The target is an ANTAR domain-containing protein from Paraburkholderia.

Target sequence: MTEKTANRRVTKSSQCKATRSLIESRYALELARGSSVIASALTQSSLMQAVGEALSAFVANHGTEDLDVFVLVLGERLIQRDRADAAEMIGNWRPVGSRQS

Starting minibinder sequence: PTKARKLRWVAKRERRAERIFRRRLRALERNGGSAEEFADQLALKREITRRLRRLRRRVEASPD

The predicted pose of the binder on its target:
Amino acid sequence: MTEKTANRRVTKSSQCKATRSLIESRYALELARGSSVIASALTQSSLMQAVGEALSAFVANHGTEDLDVFVLVLGERLIQRDRADAAEMIGNWRPVGSRQS
Amino acid sequence: PTKARKLRWVAKRERRAERIFRRRLRALERNGGSAEEFADQLALKREITRRLRRLRRRVEASPD
Repeated sequence: MTEKTANRRVTKSSQCKATRSLIESRYALELARGSSVIASALTQSSLMQAVGEALSAFVANHGTEDLDVFVLVLGERLIQRDRADAAEMIGNWRPVGSRQS
Repeated sequence: PTKARKLRWVAKRERRAERIFRRRLRALERNGGSAEEFADQLALKREITRRLRRLRRRVEASPD
């Protein structure tokens, strides 16, 4: 394992880094707005509304293809904000007329 | 307590992430996805899995 092999891995790592950056960049507005609104919810009812609004807005703007990835990253942010209750709720949310399996 | 709840969430999401990417890769295979598309999904899976593992370590190290 030489430095030349490490340089090749650095190149592949740069492409992986770009892929990760694209996801955070692509959904930045939805992540920022969703985490802020959800974290501000003080009651179970307002939490359910905030979750529904944030995820419905994501689906309206981007479809369902990346919803599963969006929920993972949003949930990570909510866990870091000490909102495990919210992180659980977004994982159980389903768009109207669709199935998660 | 809150720490246990966070750890349960991470464990569930680690398992769900495996299922999600298995389905995505099957769909790419079925639809004739390019090698570049497969590589992108595998890279994304690795990044998500690493983020969840890192989150688990942070939660385990946190107070409470």

All structures and binding effects described here are computed predictions, not measurements.

## Candidate 1: R46A

Introducing R46A into the binder leaves its predicted affinity for the target about the same. Arg46, on the binder's second helix, makes no steady contact with the target, and neither does alanine. The long, charged side chain seems dispensable, but removing it brings no clear gain, so the starting sequence remains the best design so far.

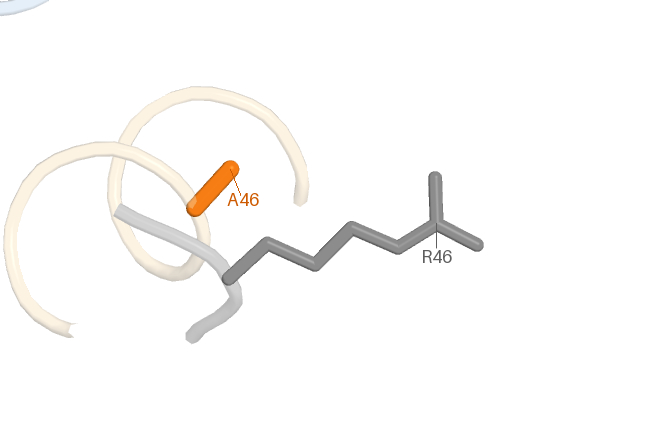
R46A, with the old side chain in gray and the new one in orange; target residues, blue in the close-ups, are too distant to be drawn here. Throughout, dashed lines are the polar contacts of just the one model drawn; the text goes by what most predictions agree on, which may be fewer bonds.

## Candidate 2: R51N

Versus the best design so far, R51N is predicted to bind worse. From the second helix, the binder's Arg51 packs against the target's Glu24 and Glu76 and forms salt bridges with them. With asparagine there, the binder has no reliable modelled placement. A short, neutral amide probably lacks both the reach and the charge to engage these carboxylates, and Arg51 stays.

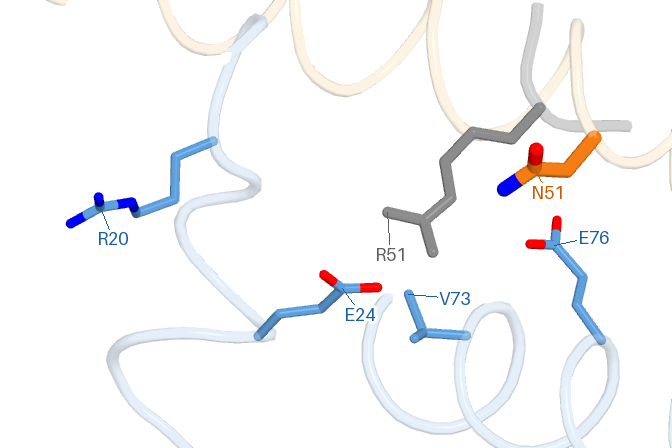
R51N beside the target's Arg20, Glu24, Val73 and Glu76.

## Candidate 3: L44A and L55G

With L44A and L55G together, predicted binding deteriorates sharply. Both leucines sit on the binder's second helix, Leu44 against the target's Ile23 and Leu55 against its Glu76 and Ile79. The variant's position on the target is uncertain. Trimming the leucines plausibly removes nonpolar packing, and glycine may also loosen the helix, though the effects cannot be separated. Neither substitution is kept.

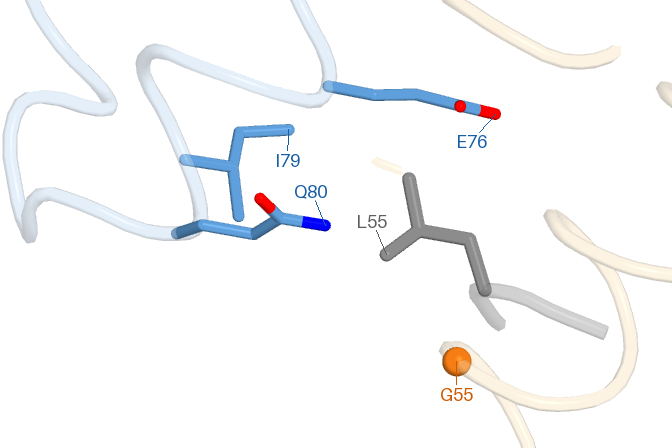
L55G with the target's Glu76, Ile79 and Gln80.

## Candidate 4: E47K and R50Y

Carrying E47K and R50Y, the binder is expected to bind the target far less readily. On the second helix, Glu47 only grazes the target's Arg20, and Arg50 has no lasting contact, yet the variant cannot be placed with confidence. Reversing a charge near that target arginine could be unfavorable, but such sparse contacts do not explain so large a loss. The pair is dropped.

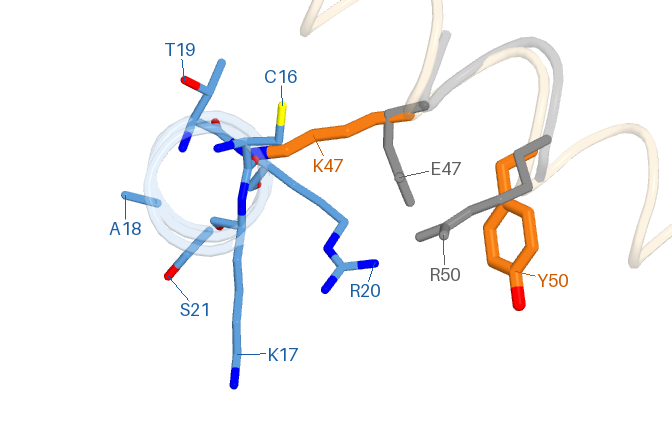
E47K and R50Y, laid onto the earlier design's pose, near the target's Cys16 through Ser21.

## Candidate 5: K6R and R24Q

Under K6R and R24Q, the modelled interface becomes much weaker. On the binder's first helix, Lys6 packs against the target's Ile79 and Asp82 and forms a salt bridge with the latter. Farther along, Arg24 bridges to the target's Asp66 and Asp68 and hydrogen-bonds to the backbone of Glu65.

No dependable binding geometry emerges for the variant, which is set aside. K6R preserves a positive charge while R24Q removes one from an acidic patch, so the glutamine is the likelier culprit, although this pairing cannot establish that.

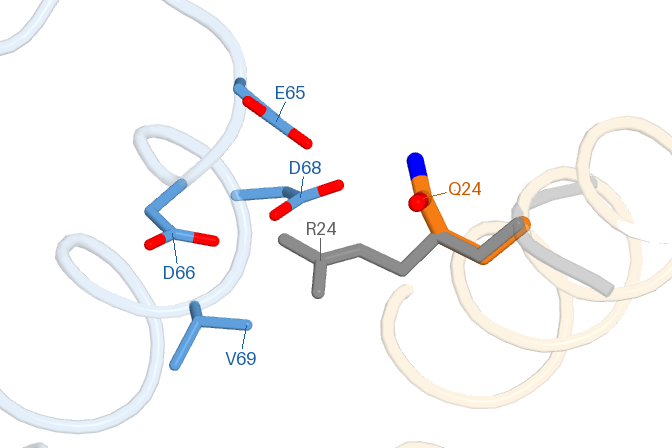
R24Q, laid onto the earlier design's pose, with the target's Glu65, Asp66, Asp68 and Val69.

## Candidate 6: I48N and R58K

For the I48N and R58K variant, predicted binding falls steeply. Both original residues make only light contact from the binder's second helix, Ile48 with the target's Val69, Leu72 and Val73, and Arg58 with its Gln80. The model finds no convincing fit after the change. A polar asparagine may sit poorly beside that hydrophobic surface, but the lysine could contribute too. Neither is carried forward.

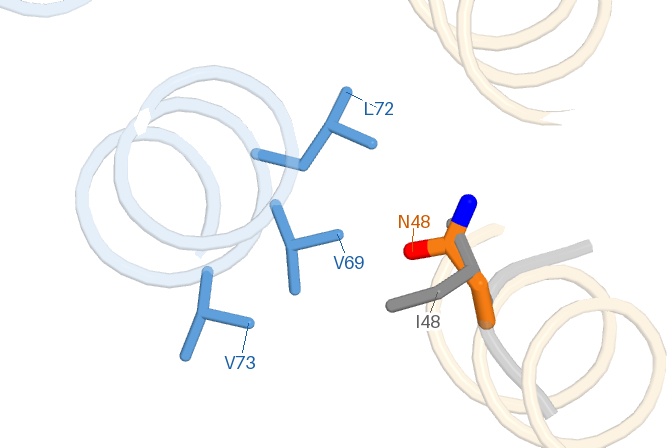
I48N, laid onto the earlier design's pose, beside the target's Val69, Leu72 and Val73.

## Candidate 7: K6I, R16N and R51Y

Introducing K6I, R16N and R51Y greatly lowers the binder's predicted affinity. Arg16, on the first helix, has no steady target contact in this design, but Lys6 pairs with the target's Asp82, and Arg51 with its Glu24 and Glu76. Isoleucine and tyrosine cannot make those salt bridges. Losing charged anchors on both helices could explain why the variant has no well-defined place on the target, and it is discarded.

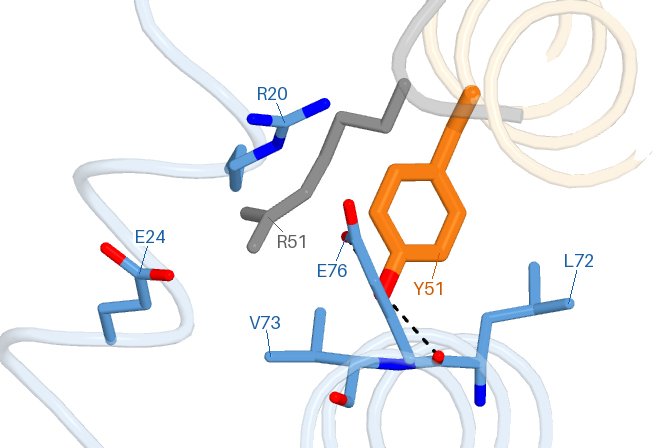
R51Y among the target's Arg20, Glu24, Leu72, Val73 and Glu76.

## Candidate 8: K6R, R24L and R58F

Compared with the best design so far, the combination of K6R, R24L and R58F is predicted to bind far worse. Its docking is unresolved. Leucine offers neither charge nor a side-chain hydrogen-bond donor to the target's Glu65, Asp66 and Asp68, where the binder's Arg24 sat. That is a plausible cause, but K6R near the target's Asp82 and R58F near its Gln80 may share the blame. The starting sequence still stands.

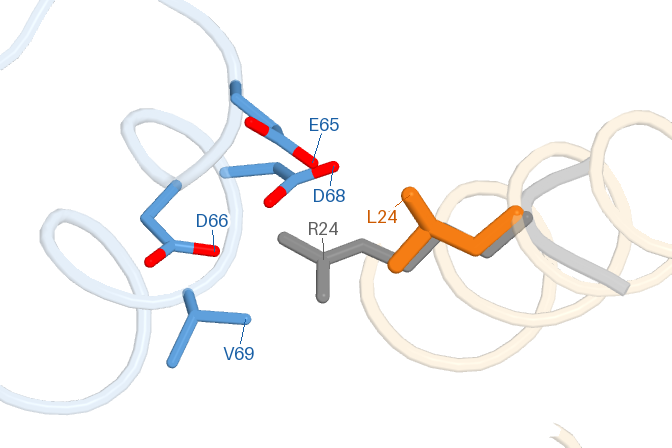
R24L, laid onto the earlier design's pose, facing the target's Glu65, Asp66, Asp68 and Val69.

## Candidate 9: T2R

With T2R, predicted binding improves markedly. Thr2, at the start of the binder's first helix, just brushes the target's Asp82. Arginine packs against that loop aspartate and forms a salt bridge with it. The gain probably comes from the extra length and positive charge, which reinforce a site that the binder's Lys6 already engages. T2R is kept, and this becomes the best design so far.

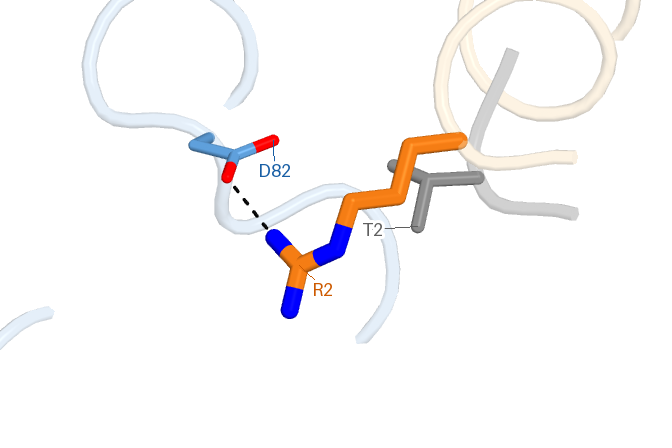
T2R next to the target's Asp82.

## Candidate 10: A43L and R51K

Given A43L and R51K, the binder is expected to engage the target much less readily. Ala43, on the second helix, has no regular target contact. In the current design, Arg51 packs and pairs with the target's Glu76, close to the like charge of its Arg77.

The variant has no trustworthy placement and is not retained. Lysine preserves the charge but lacks arginine's reach and broad hydrogen-bonding group, so charge alone may be insufficient here. The bulkier leucine at position 43 could also be responsible.

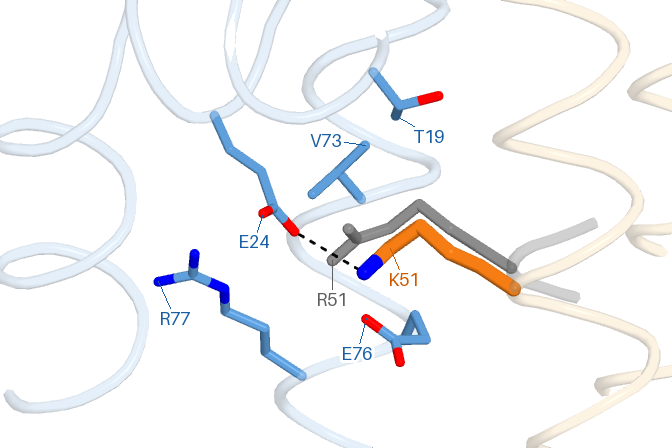
R51K with the target's Thr19, Glu24, Val73, Glu76 and Arg77.

## Candidate 11: F21R, E47H and R51E

Under F21R, E47H and R51E, the computed interface weakens greatly. The binder's Phe21 packs from the first helix onto the target's Val69, while Glu47 only skims the target's Leu22. The new arrangement cannot be modelled reliably. R51E presumably turns attraction to the target's Glu76 into repulsion, and F21R brings a charge to a hydrophobic contact. Either could be costly, and all three substitutions are dropped.

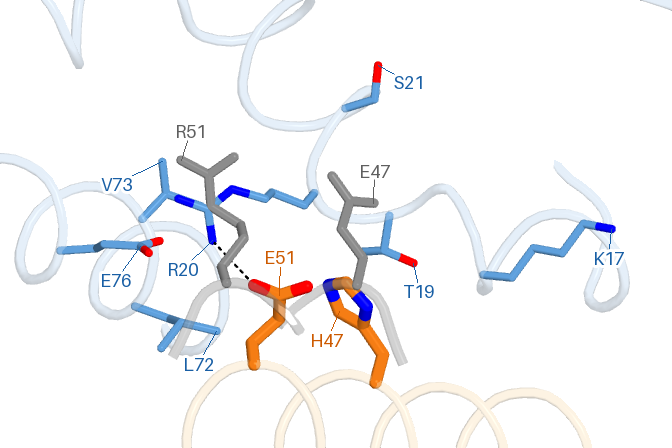
R51E and E47H near the target's Lys17, Thr19, Arg20, Ser21, Leu72, Val73 and Glu76.

## Candidate 12: R16K

For the R16K variant, predicted binding is essentially unchanged. The binder's Arg16 has no persistent target contact here, and lysine makes only a glancing one with the target's Gly91. The swap keeps the charge and has little interaction to disturb, which probably explains the tolerance. The best design so far retains Arg16.

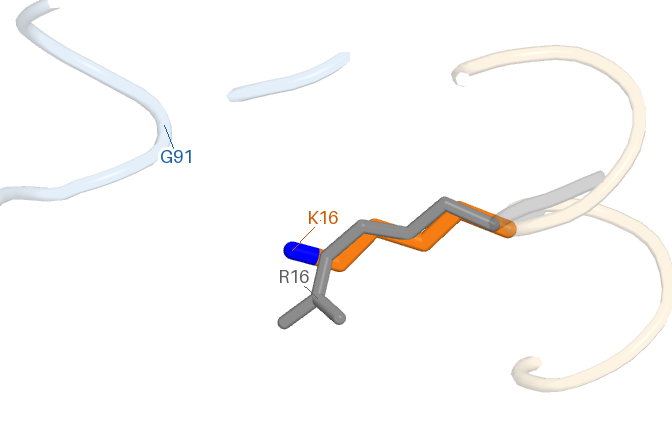
R16K beside the target's Gly91.

## Candidate 13: R5Q and R51F

Introducing R5Q and R51F sharply reduces predicted affinity. On the binder's first helix, Arg5 lies against the target's Ala84, Asp85 and Glu88, forming a salt bridge with Glu88. Glutamine removes that charge, while phenylalanine removes the one that the binder's Arg51 presents to the target's Glu76. The variant's binding mode is uncertain, consistent with lost electrostatic attraction at either site. Both arginines stay.

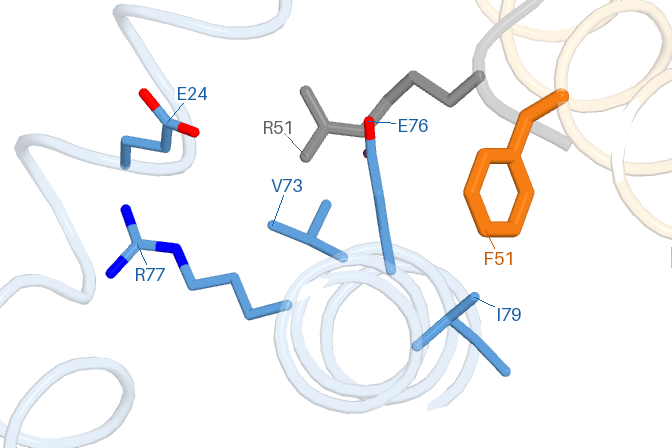
R51F among the target's Glu24, Val73, Glu76, Arg77 and Ile79.

## Candidate 14: W9V, E47N and I48N

Against the best design so far, the variant with W9V, E47N and I48N is predicted to bind far worse. Trp9, on the binder's first helix, packs against the target's Gly75, Glu76, Ile79, Ala87 and Glu88 and hydrogen-bonds to the Ala87 backbone. Glu47 and Ile48 make only marginal contacts, with the target's Leu22 and with its Leu72 and Val73, respectively.

The variant finds no secure position and is discarded. Valine can neither cover the indole's footprint nor donate its hydrogen bond. However, I48N also appeared in an earlier large loss, so W9V cannot take all the blame.

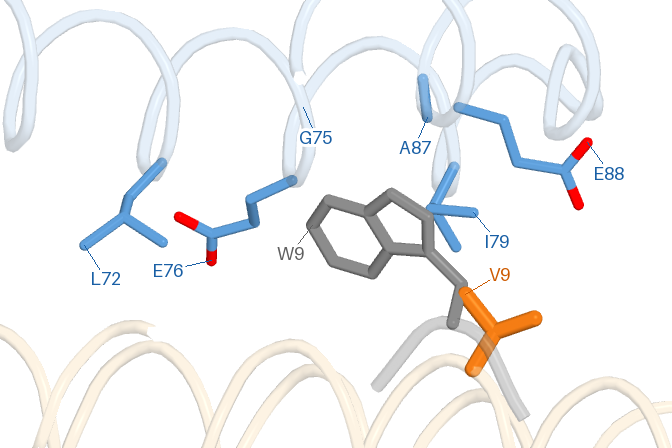
W9V, laid onto the earlier design's pose, with the target's Leu72, Gly75, Glu76, Ile79, Ala87 and Glu88.

## Candidate 15: R13F and V59L

With R13F and V59L, predicted binding improves. Arg13, on the binder's first helix, packs only on the target's Leu72, whereas phenylalanine also reaches Gly75, Ile79, Ala87 and Gly91. On the second helix, Leu59 grazes the target's Ile79 just as valine did.

The neighboring contacts rearrange. The binder's Trp9 leaves the target's Gly75, Glu76 and Ile79, gaining packing on Gly91 and a hydrogen bond to Glu88, and the binder's Val10 now meets Ile79. An aromatic ring suits this largely nonpolar surface and may account for the gain, although it is not tested alone. Both substitutions enter the best design so far.

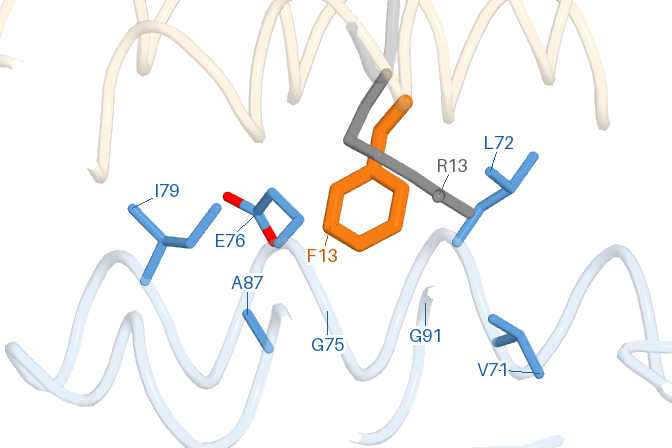
R13F with the target's Val71, Leu72, Gly75, Glu76, Ile79, Ala87 and Gly91.

## Candidate 16: F13N, E36G and R46A

Bearing F13N, E36G and R46A, the binder is expected to bind the target more readily. Asn13 retains only the contact with the target's Leu72. The binder's Trp9 returns to the target's Gly75, Glu76 and Ile79, giving up its Gly91 contact and Glu88 hydrogen bond, and Val10 loses touch with Ile79. Positions 36 and 46, on the second helix, have no steady target contact before or after.

The phenylalanine's broad packing is thus dispensable, perhaps because Trp9 can cover much of the same surface. The contacts do not explain the net gain, and no single substitution can be credited. All three are carried into the best design so far.

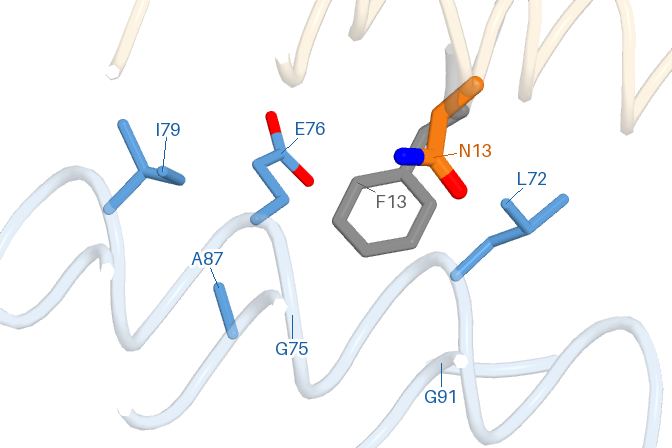
F13N with the target's Leu72, Gly75, Glu76, Ile79, Ala87 and Gly91.

## Candidate 17: N13V, E47Y and R58L

Under N13V, E47Y and R58L, the predicted interface becomes weaker. Valine packs on the target's Leu72, as asparagine did. The binder's Glu47 only brushed the target's Ser21, but tyrosine packs against its Arg20 and Ile23 and hydrogen-bonds to its Glu24. Leu58 loses the arginine's faint contact with the target's Gln80.

Added contacts therefore need not mean a better design. The tyrosine might compete with the binder's Arg51 for the target's Glu24, or the lost charge at position 58 might matter, but the cause is unresolved. None of the three is kept.

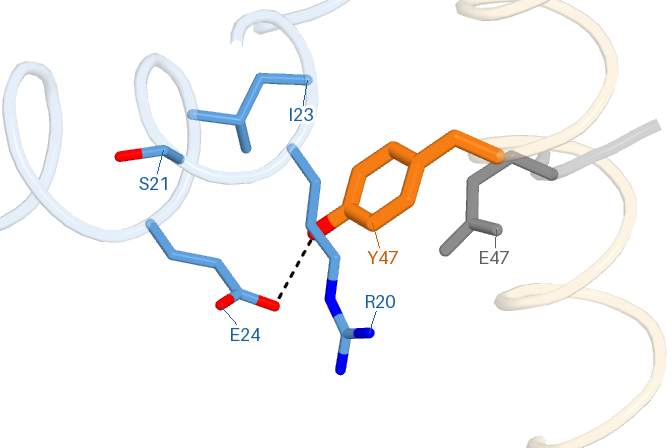
E47Y beside the target's Arg20, Ser21, Ile23 and Glu24.

## Candidate 18: R24M

For the R24M variant, predicted binding deteriorates severely. The binder's Arg24 forms salt bridges with the target's Asp66 and Asp68 and a hydrogen bond to its Glu65 backbone, whereas methionine merely skims Glu65 and Val69. Since methionine is also long and flexible, this lone substitution suggests that the acidic patch needs the charged, hydrogen-bonding tip. That fits the earlier losses in variants with glutamine or leucine here. Arg24 stays.

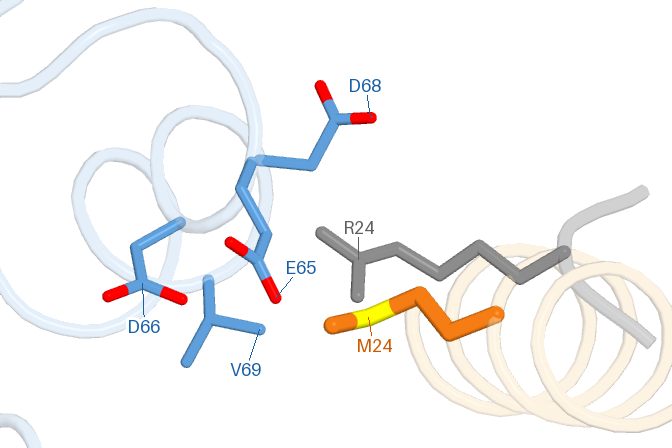
R24M facing the target's Glu65, Asp66, Asp68 and Val69.

## Candidate 19: K6F and R16K

Introducing K6F and R16K lowers predicted affinity substantially. Phenylalanine keeps the packing of the binder's Lys6 on the target's Ile79 and Asp82 and adds Ala84, but forfeits the Asp82 salt bridge. The binder's Arg16 now packs on the target's Leu72 and Gly91 and hydrogen-bonds to the Gly91 backbone, despite the nearby charge of Arg94. Lysine only grazes Val71, Leu72 and Gly91. Elsewhere, the binder's Leu44 gains contact with the target's Leu22.

The new packing apparently cannot make up for the lost interactions. R16K was neutral when Arg16 had no steady contact, but that result need not hold here, so either substitution may be costly. Neither is adopted.

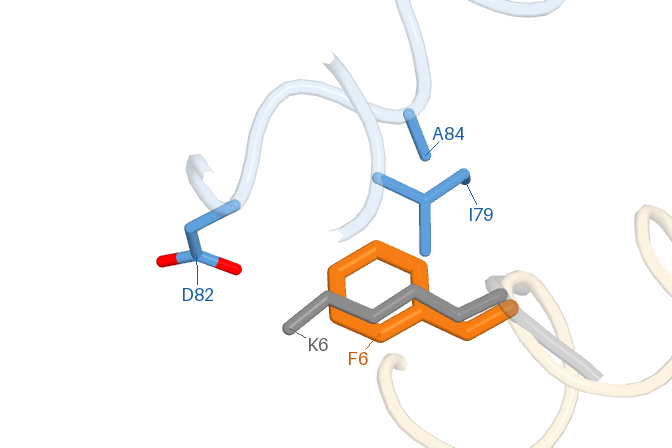
K6F with the target's Ile79, Asp82 and Ala84.

## The resulting design

The best design overall is candidate 16, which differs from the start by T2R, R13N, E36G, R46A and V59L. It is predicted to bind far better than the starting design, with a confidently modelled interface.

Final sequence: PRKARKLRWVAKNERRAERIFRRRLRALERNGGSAGEFADQLALKAEITRRLRRLRRRLEASPD

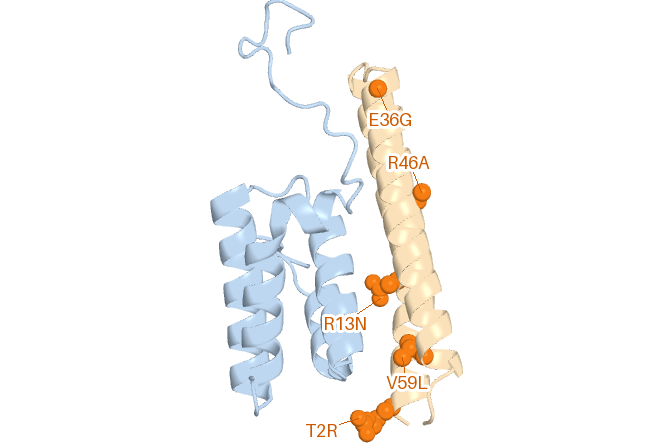
The whole final complex, with the target in pale blue, the binder in pale orange and the side chains that differ from the start as orange spheres.

## What this target wants

The predictions favor long, positively charged side chains aimed at the target's acidic sites. The clearest cases, each supported by a lone substitution, are the binder's Arg2 at the target's Asp82, its Arg24 at Asp66 and Asp68, and its Arg51 at Glu24 and Glu76. The binder's Lys6 at Asp82 and Arg5 at Glu88 extend the pattern, though they were changed only in combinations.

Between these anchors, the models favor bulky, largely nonpolar packing. The binder's Trp9 covers the target surface around Gly75, Ile79 and Ala87. Its Ile20 rests on the target's Asp68 and Leu72, Phe21 on Val69, Leu44 on Ile23 and Val69, and Leu55 on Ile79. The binder's Arg16 adds a backbone hydrogen bond to the target's Gly91. Position 13 accommodates quite different side chains against the target's Leu72, and position 46 needs no more than alanine.

The predictions argue against neutralizing or reversing the anchoring charges, even in exchange for more packing. They also counsel caution about swapping an engaged arginine for lysine, shrinking the tryptophan or the packing leucines, and making position 48 polar beside the target's hydrophobic surface.